Target, a tail assembly chaperone from Caballeronia: MPRKIEQRTEGVAFDCHVPDNVTEIYADGASEIQFGMPMSRILFHSVTKPADGQSPEERVARLALVLPTSALLELVANIATNTTPEVAESTKAAMAGFLGHVSTQIGRLVDITAAKKK
Starting binder, a 69-residue minibinder: SKSILEEIEDSYDEVKGNKEALINDIRENAPALSDSSKEILISMIKAPDFSKEDHKIVALMLLLAALIQ

In silico complex, binder last:
């Protein structure tokens, strides 16, 4: 069924119409960022064969998402605004495995940005 | 507690005093960034007019690369 997403909060107002025929593409993650001006790309993949002791993980690109670099920066800044090191650690604890890798990588970035504040 | 964006913004003076650490992180610890992306970001860091906003851009791209990896 078609639907509409309405947002009416402090500083944010939009209507987003969601038709029945929105394309859905499954992806396991993203493999590459191509930062550029005025456009950037994120390459999303699916895993076709999981890693084992003998072979690396095999992936196939499923989607190259092309968007204005300003929109990409805004998205990442919103994530960075709404995430604390404590929230990242709590999320890791609640969603073991997958988010453990993400939390470790966020921790590395926090170390280069904030570790010497004390 | 402090958000990751606030941590990034607060680190500008420290990073400006040691640009080589940030350049090394891009070269060694951001495999999800394409080679051309790395070149662009490194050139921004090396510029004499490397600003607080430039620092935020670079750090956000490093964060994205870390999330994707």
């Amino acid at each position: 069924m078609p639907r509409k997403i309405e947002q009416r909060t402090e500083g944010v107002a939009f209507d987003c119409h969601v038709p029945d025929n929105v394309t859905e593409i499954y992806a396991d993650g993203a493999s590459e960022i191509q930062f550029g001006m005025p456009m950037s790309r994120i390459l999303f993949h699916s895993v076709t064969k999981p890693a084992d002791g003998q072979s690396p993980e095999e992936r196939v690109a499923r989607l190259a998402l092309v968007l204005p670099t300003s929109a990409l920066l805004e998205l990442v800044a919103n994530i960075a605004t709404n995430t604390t090191p404590e929230v990242a650690e709590s999320t890791k604890a609640a969603m073991a495995g997958f988010l453990g890798h993400v939390s470790t990588q966020i921790g590395r970035l926090v170390d280069i940005t904030a570790a010497k504040k004390k | 507690s402090k958000s990751i964006l606030e941590e990034i913004e607060d680190s500008y003076d420290e990073v400006k005093g040691n640009k080589e650490a940030l350049i090394n992180d891009i070269r060694e610890n951001a495999p999800a960034l394409s080679d051309s992306s790395k070149e662009i970001l490194i050139s921004m860091i090396k510029a004499p007019d490397f600003s607080k906003e430039d620092h935020k851009i670079v750090a956000l791209m490093l964060l994205l690369a870390a999330l994707i990896q």

The site on the target combined a strand (Ala30 to Gln34), the loop residue Phe35, a helix running from Leu72 to Thr81, and a second helical stretch ending near Lys116 and Lys117. Much of it was greasy, with exposed strand backbone at one edge. In the starting design, the binder's helix 4 lay across target Phe35, Leu72, Leu73 and Val76, its loop residues 32 to 34 ran beside the strand, and its N-terminus met target Ala80 and Thr83. The complexes were modelled and every effect on binding was read from those models, so all of it is prediction, not measurement. Each trial was compared with the reference, meaning the best design so far.

Trial 1 tested p.Met61Ile + p.Leu63Ala in helix 4. The pair was predicted to be strongly deleterious, and the starting design stayed the reference. Met61 had covered target Phe35, Leu72 and Leu73, while Leu63 had sat against target Val76 and Ala80. The model found no reliable placement for the variant, so its new contacts could not be read. Lost greasy bulk at 63 may have contributed, but the pair was not separated.

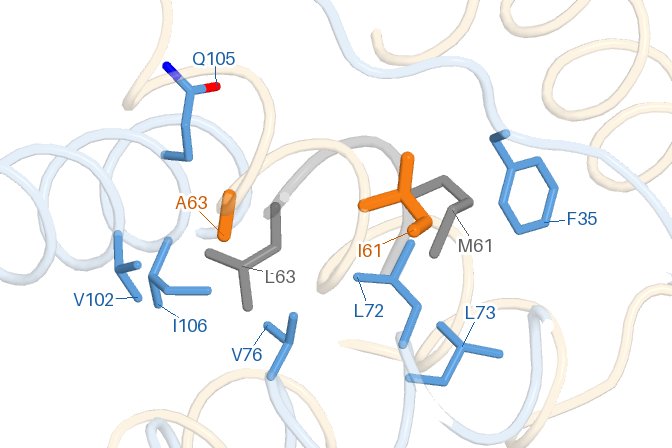
p.Met61Ile + p.Leu63Ala, old side chains gray and new ones orange, near target residues (blue) including Phe35, Leu72, Leu73 and Val76. Each close-up shows one of several predicted models, with close polar atoms joined by dashes; the description keeps to bonds found in a majority of the models.

Trial 2 tested p.Glu14Asp + p.Leu33Ala. Computed binding went down sharply, and the reference was kept. Glu14, in helix 1, had rested against target Lys116, and Leu33, in the loop, against target Ile33. No dependable pose emerged for the variant. Both substitutions shortened a side chain, which probably weakened its reach, though the trial could not say which one mattered.

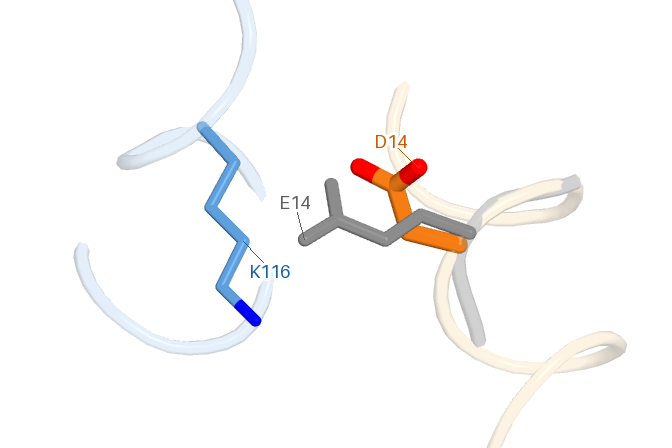
p.Glu14Asp, with the variant laid onto the earlier design's pose, near target Lys116.

Trial 3 tested p.Ser34Thr in the loop, and its predicted effect was neutral; the reference did not change. Thr34 kept everything Ser34 had: contact with target Glu32 and Gln34, and a backbone-to-backbone hydrogen bond with target Ile33. Elsewhere, binder Glu14 gained contact with target Lys117, while binder Ser37 lost its hydrogen bond to the backbone of target Ile33. The two side chains are similar, small and hydroxyl-bearing, which fits the even result.

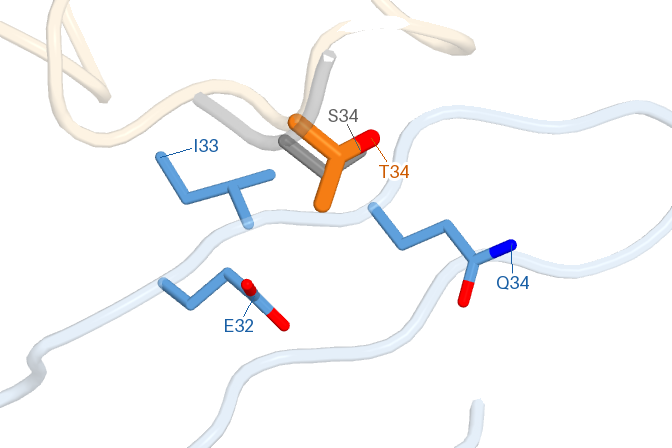
p.Ser34Thr beside target Glu32, Ile33 and Gln34.

Trial 4 tested p.Ala32Leu, also in the loop. It was predicted to be beneficial and became the reference. Ala32 had offered only a backbone-to-backbone hydrogen bond with target Ile33. Leu32 kept that bond and laid its side chain against target Ser31 and Ile33. The larger nonpolar side chain probably covered more of the strand's surface.

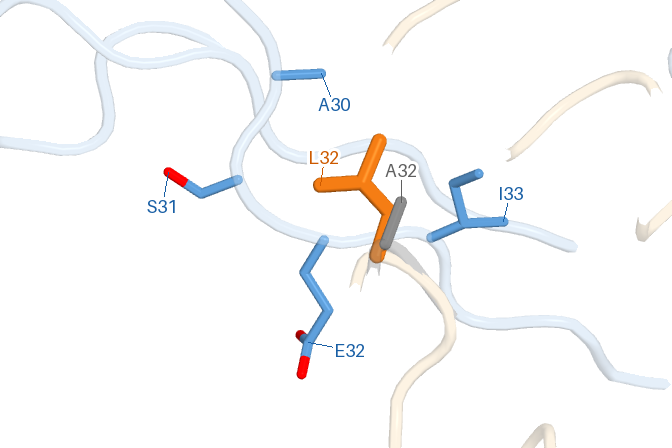
p.Ala32Leu, with the old binder laid onto the new pose, near target Ala30, Ser31, Glu32 and Ile33.

Trial 5 tested p.Ser34Asn + p.Met61Ile, and predicted affinity was essentially unchanged, so the pair was not carried forward. Asn34 held the backbone bond to target Ile33 and the contact with target Glu32, and added target Gln34. Ile61 still touched target Phe35 and Leu73, as Met61 had, although the whole pose shifted. One nonpolar side chain had replaced another at 61, which may be why little was lost there.

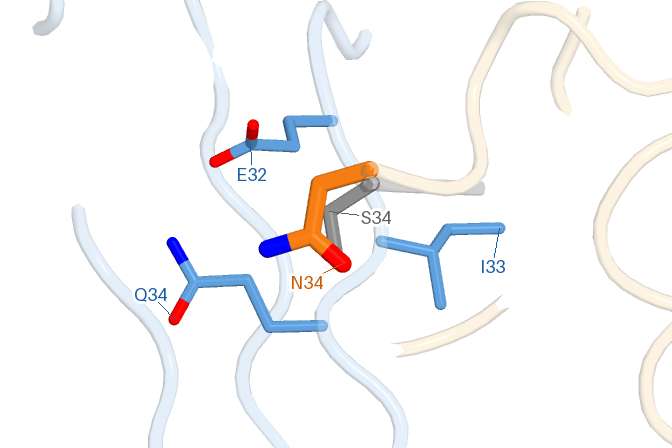
p.Ser34Asn beside target Glu32, Ile33 and Gln34.

Trial 6 tested p.Asn29Thr + p.Leu32Phe. Together they were predicted to destabilize the complex by a large margin, and the reference stood. Residue 29, in helix 2, had no steady contact with the target before or after. Phe32 kept the backbone bond to target Ile33 and its contact with target Ser31, but its side chain no longer covered Ile33. The bulky ring may have fitted poorly there; that one lost contact hardly accounts for so large a drop.

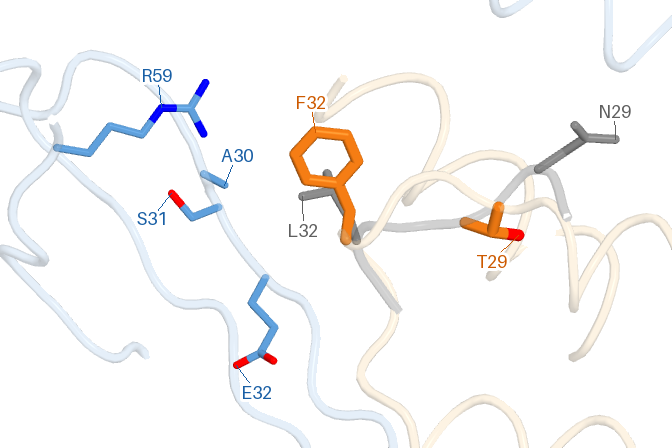
p.Asn29Thr + p.Leu32Phe, with the old binder laid onto the new pose, near target Ala30, Ser31, Glu32 and Arg59.

Trial 7 tested p.Leu33Met + p.Ser37Val, for which the predicted effect was strongly negative; neither substitution was kept. Leu33 had covered target Ile33. Ser37, at helix 3, had used its side chain to hydrogen-bond the backbone of target Ile33 and Phe35, and had also touched Phe35. The variant had no trustworthy pose. Valine cannot make a side-chain hydrogen bond, a likely cost at 37, but the share due to Met33 is unknown.

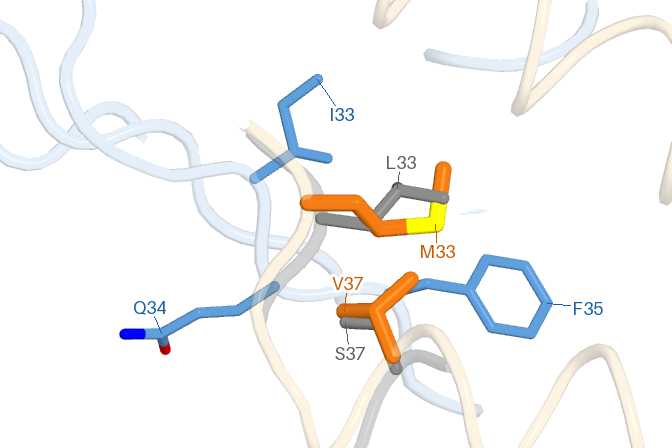
p.Leu33Met + p.Ser37Val, with the variant laid onto the earlier design's pose, near target Ile33, Gln34 and Phe35.

Trial 8 tested p.Leu32Gly + p.Ala65Phe. Predicted affinity decreased greatly, leaving the reference as it was. Leu32 had covered target Ser31 and Ile33, while Ala65, in helix 4, had only a marginal contact with target Ile33. The variant could not be placed with confidence. Glycine has no side chain to cover the strand, a plausible part of the loss, with the effect of Phe65 unresolved.

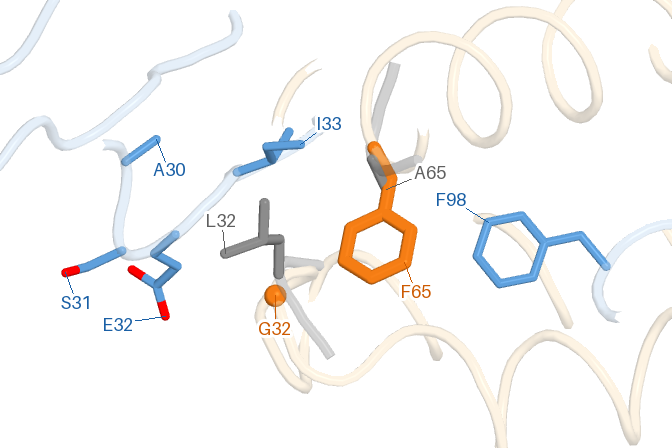
p.Leu32Gly + p.Ala65Phe, with the variant laid onto the earlier design's pose, near target residues including Ser31, Ile33 and Phe98.

Trial 9 tested p.Leu41Phe in helix 3 and was predicted to be neutral, so Leu41 remained. Leucine had rested against target Phe35, and phenylalanine did the same. Both are large and nonpolar, which probably explains why the exchange made so little difference.

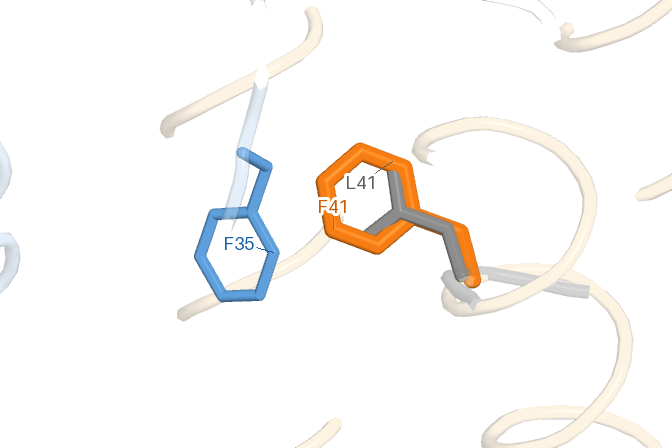
p.Leu41Phe, with the old binder laid onto the new pose, near target Phe35.

Trial 10 tested p.Leu67Arg in helix 4. It was predicted to destabilize the complex, and the reference was retained. Leu67 had sat against target Ile79; Arg67 found no steady partner. The pose moved, and three other binder residues lost contacts: Ser37 its bond to the backbone of target Ile33, Leu63 its contact with target Ala80, and Ile68 its contact with target Ala30. A charged side chain was probably a poor match for a nonpolar neighbor.

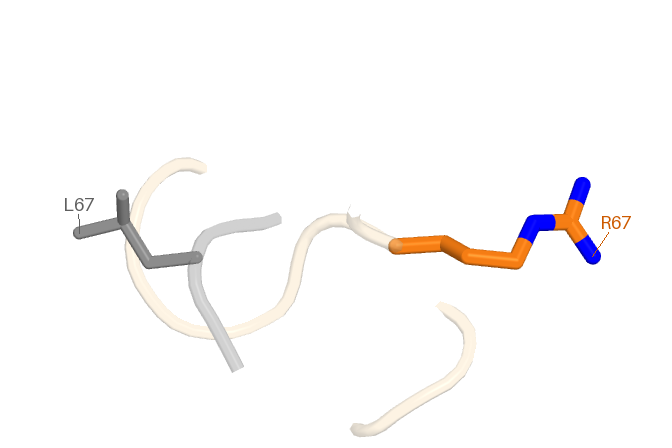
p.Leu67Arg, with the old binder laid onto the new pose; no target residue lies close enough to be drawn.

Trial 11 tested p.Glu14Leu + p.Leu64Ile. Computed binding fell heavily, and neither substitution was adopted. Residue 14 had no steady target contact in this reference or in the variant. In helix 4, Leu64 had touched target Ile33, Leu72 and Val76, and Ile64 lost Leu72. Binder Ser1 gained a hydrogen bond to target Glu86. These modest changes do not explain the size of the fall.

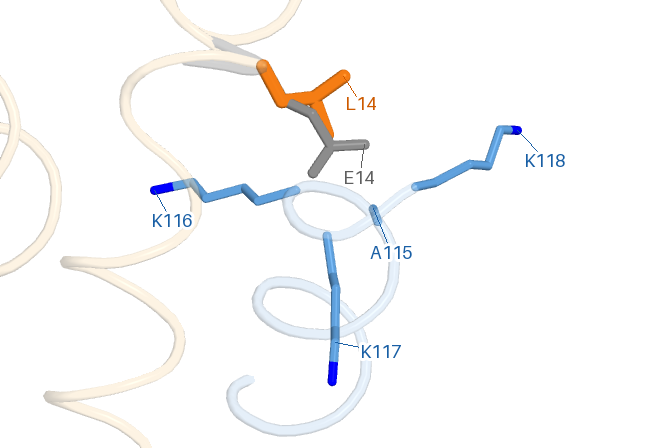
p.Glu14Leu, with the old binder laid onto the new pose, near target Ala115, Lys116, Lys117 and Lys118.

Trial 12 tested p.Leu63Phe + p.Leu67Ile in helix 4. The pair was predicted to stabilize the complex and became the reference. Leu63 had met target Val76 and Ala80; Phe63 met Ile79, Ala80, Thr83 and Met95. Ile67 kept the contact with target Ile79. The pose shifted, and binder Ile4 picked up target Thr84 and Pro85. The larger aromatic side chain probably filled more of this nonpolar area, though Ile67 was not tested apart from it.

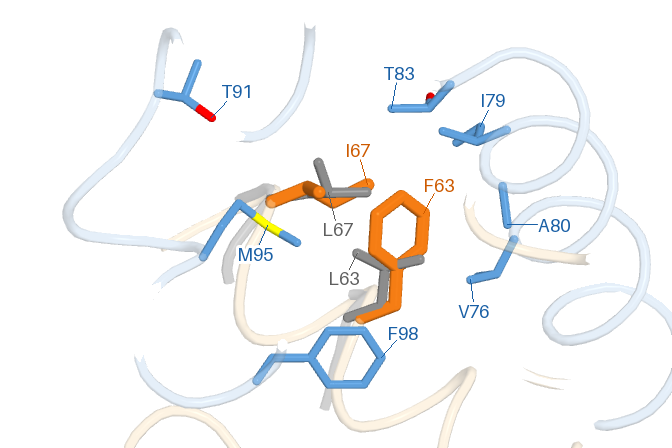
p.Leu63Phe + p.Leu67Ile near target residues including Ile79, Ala80, Thr83 and Met95.

Trial 13 tested p.Ile4Tyr + p.Leu32Ile, with no meaningful change in predicted affinity, so the reference stayed. Tyr4, in helix 1, kept its backbone bonds to target Ala80 and Thr83 and its contacts with both, but lost Thr84 and Pro85. Ile32 kept the backbone bond to target Ile33 and touched Ala30 and Glu32 as well as Ser31 and Ile33. Gains at one position may have offset losses at the other.

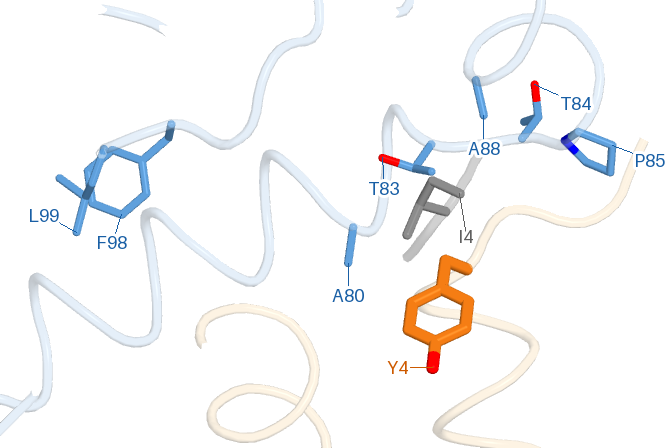
p.Ile4Tyr near target residues including Ala80, Thr83, Thr84 and Pro85.

Trial 14 tested p.Ser34Asn + p.Ala65Asp. Computed binding went up, and both substitutions were carried forward. Asn34 kept the backbone bond to target Ile33 and the contact with target Glu32, and added target Gln34. Asp65, like Ala65, was only marginally near target Ile33. Binder Leu32 gained target Ala30, while Ile4 lost Thr84. Asparagine's polar side chain suits polar Gln34, but the same contact had appeared in trial 5 without a gain, so the cause remains open.

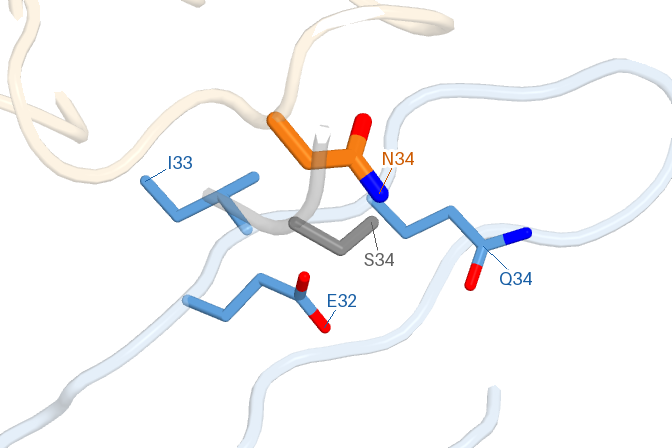
p.Ser34Asn beside target Glu32, Ile33 and Gln34.

Trial 15 tested p.Ile8Ala + p.Leu33Ser, predicted to be severely deleterious; the reference was unchanged. Ile8, in helix 1, had made only slight contact with target Thr113, whereas Leu33 had rested firmly against target Ile33. No reliable pose was obtained. Small, polar serine probably covered Ile33 poorly, although the loss of bulk at position 8 could also have contributed.

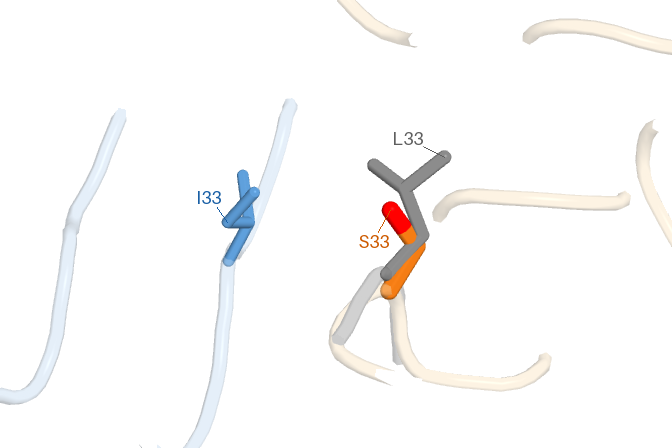
p.Leu33Ser, with the variant laid onto the earlier design's pose, near target Ile33.

Trial 16 tested p.Met61Gln in helix 4, and predicted affinity decreased, so Met61 stayed. Methionine had touched target Phe35 and Leu73; glutamine kept only Phe35. Binder Ser37 also lost its hydrogen bond to the backbone of target Ile33. A polar side chain was probably a poor fit among these nonpolar residues.

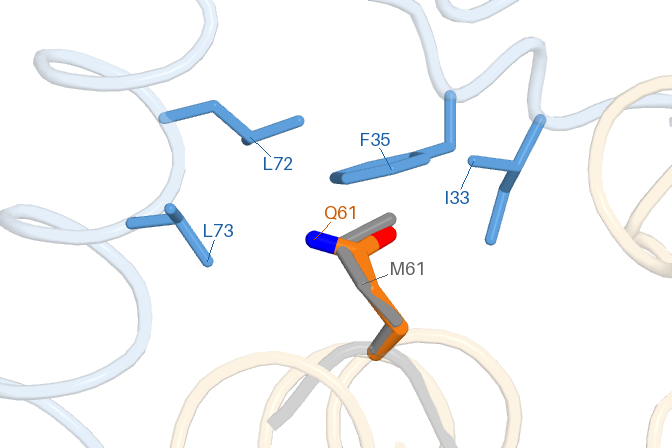
p.Met61Gln near target Ile33, Phe35, Leu72 and Leu73.

Trial 17 tested p.Leu32Ile + p.Met61Val. The predicted effect was negative, and neither was kept. Ile32 held the backbone bond to target Ile33 and stayed against Ala30 and Ile33, but exchanged Ser31 for Glu32. Val61 kept target Phe35 and lost Leu73, and binder Ile68 lost Ile33. Valine's shorter side chain may have reached less far, but the two effects were not separated.

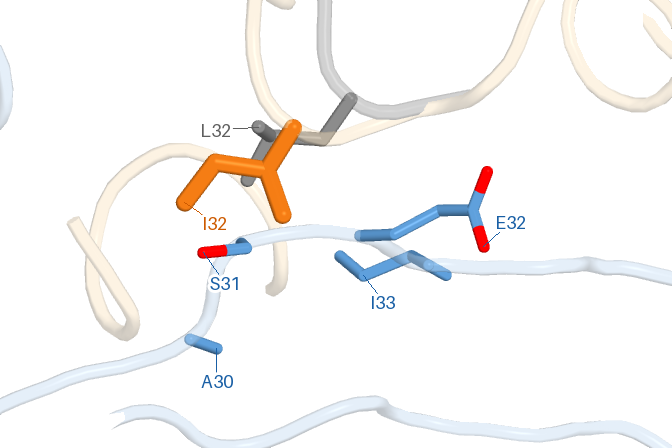
p.Leu32Ile near target Ala30, Ser31, Glu32 and Ile33.

The best design overall was therefore the one from trial 14, carrying p.Ala32Leu + p.Ser34Asn + p.Leu63Phe + p.Ala65Asp + p.Leu67Ile: SKSILEEIEDSYDEVKGNKEALINDIRENAPLLNDSSKEILISMIKAPDFSKEDHKIVALMLFLDAIIQ

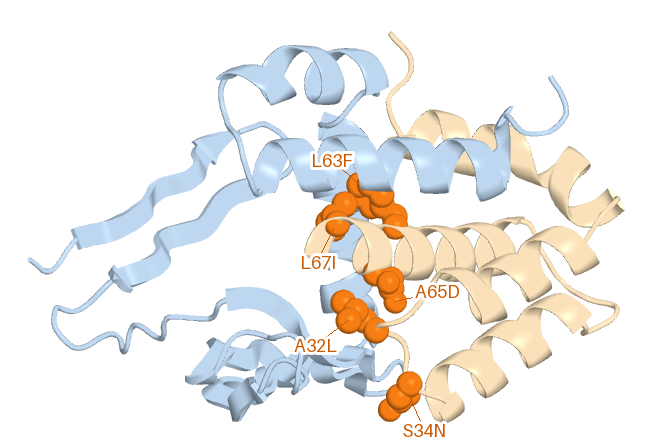
The whole complex, target pale blue and binder pale orange, with the side chains that differ from the start as orange spheres.

Its predicted affinity was far better than the starting design's, and its modelled interface was confident.

What the predictions favor on this target is a nonpolar helix face joined to a loop that pairs with the strand. In the loop, leucine at 32 is the best supported choice: it improved on alanine by itself, isoleucine gave mixed results in pairs, and glycine and phenylalanine appeared only in losing pairs. Leucine at 33 covers target Ile33; alanine, methionine and serine all failed there, though always with a partner. Position 34 accepts small polar side chains, with asparagine part of one gain and one neutral result. Serine at 37 can bond to the target's backbone, and valine there is a doubtful choice.

On helix 4, position 61 needs a nonpolar side chain long enough for target Phe35 and Leu73. Methionine served well, isoleucine was tolerated once, and glutamine was worse on its own. Phenylalanine at 63 with isoleucine at 67 suits the area around target Ile79 and Ala80, while arginine at 67 should be avoided. Position 41 takes leucine or phenylalanine against target Phe35. Glutamate at 14, near the target's terminal lysines, is worth keeping, since aspartate and leucine occurred only in losing pairs. At the margin, position 65 accepted aspartate, while phenylalanine there was seen only in a losing pair.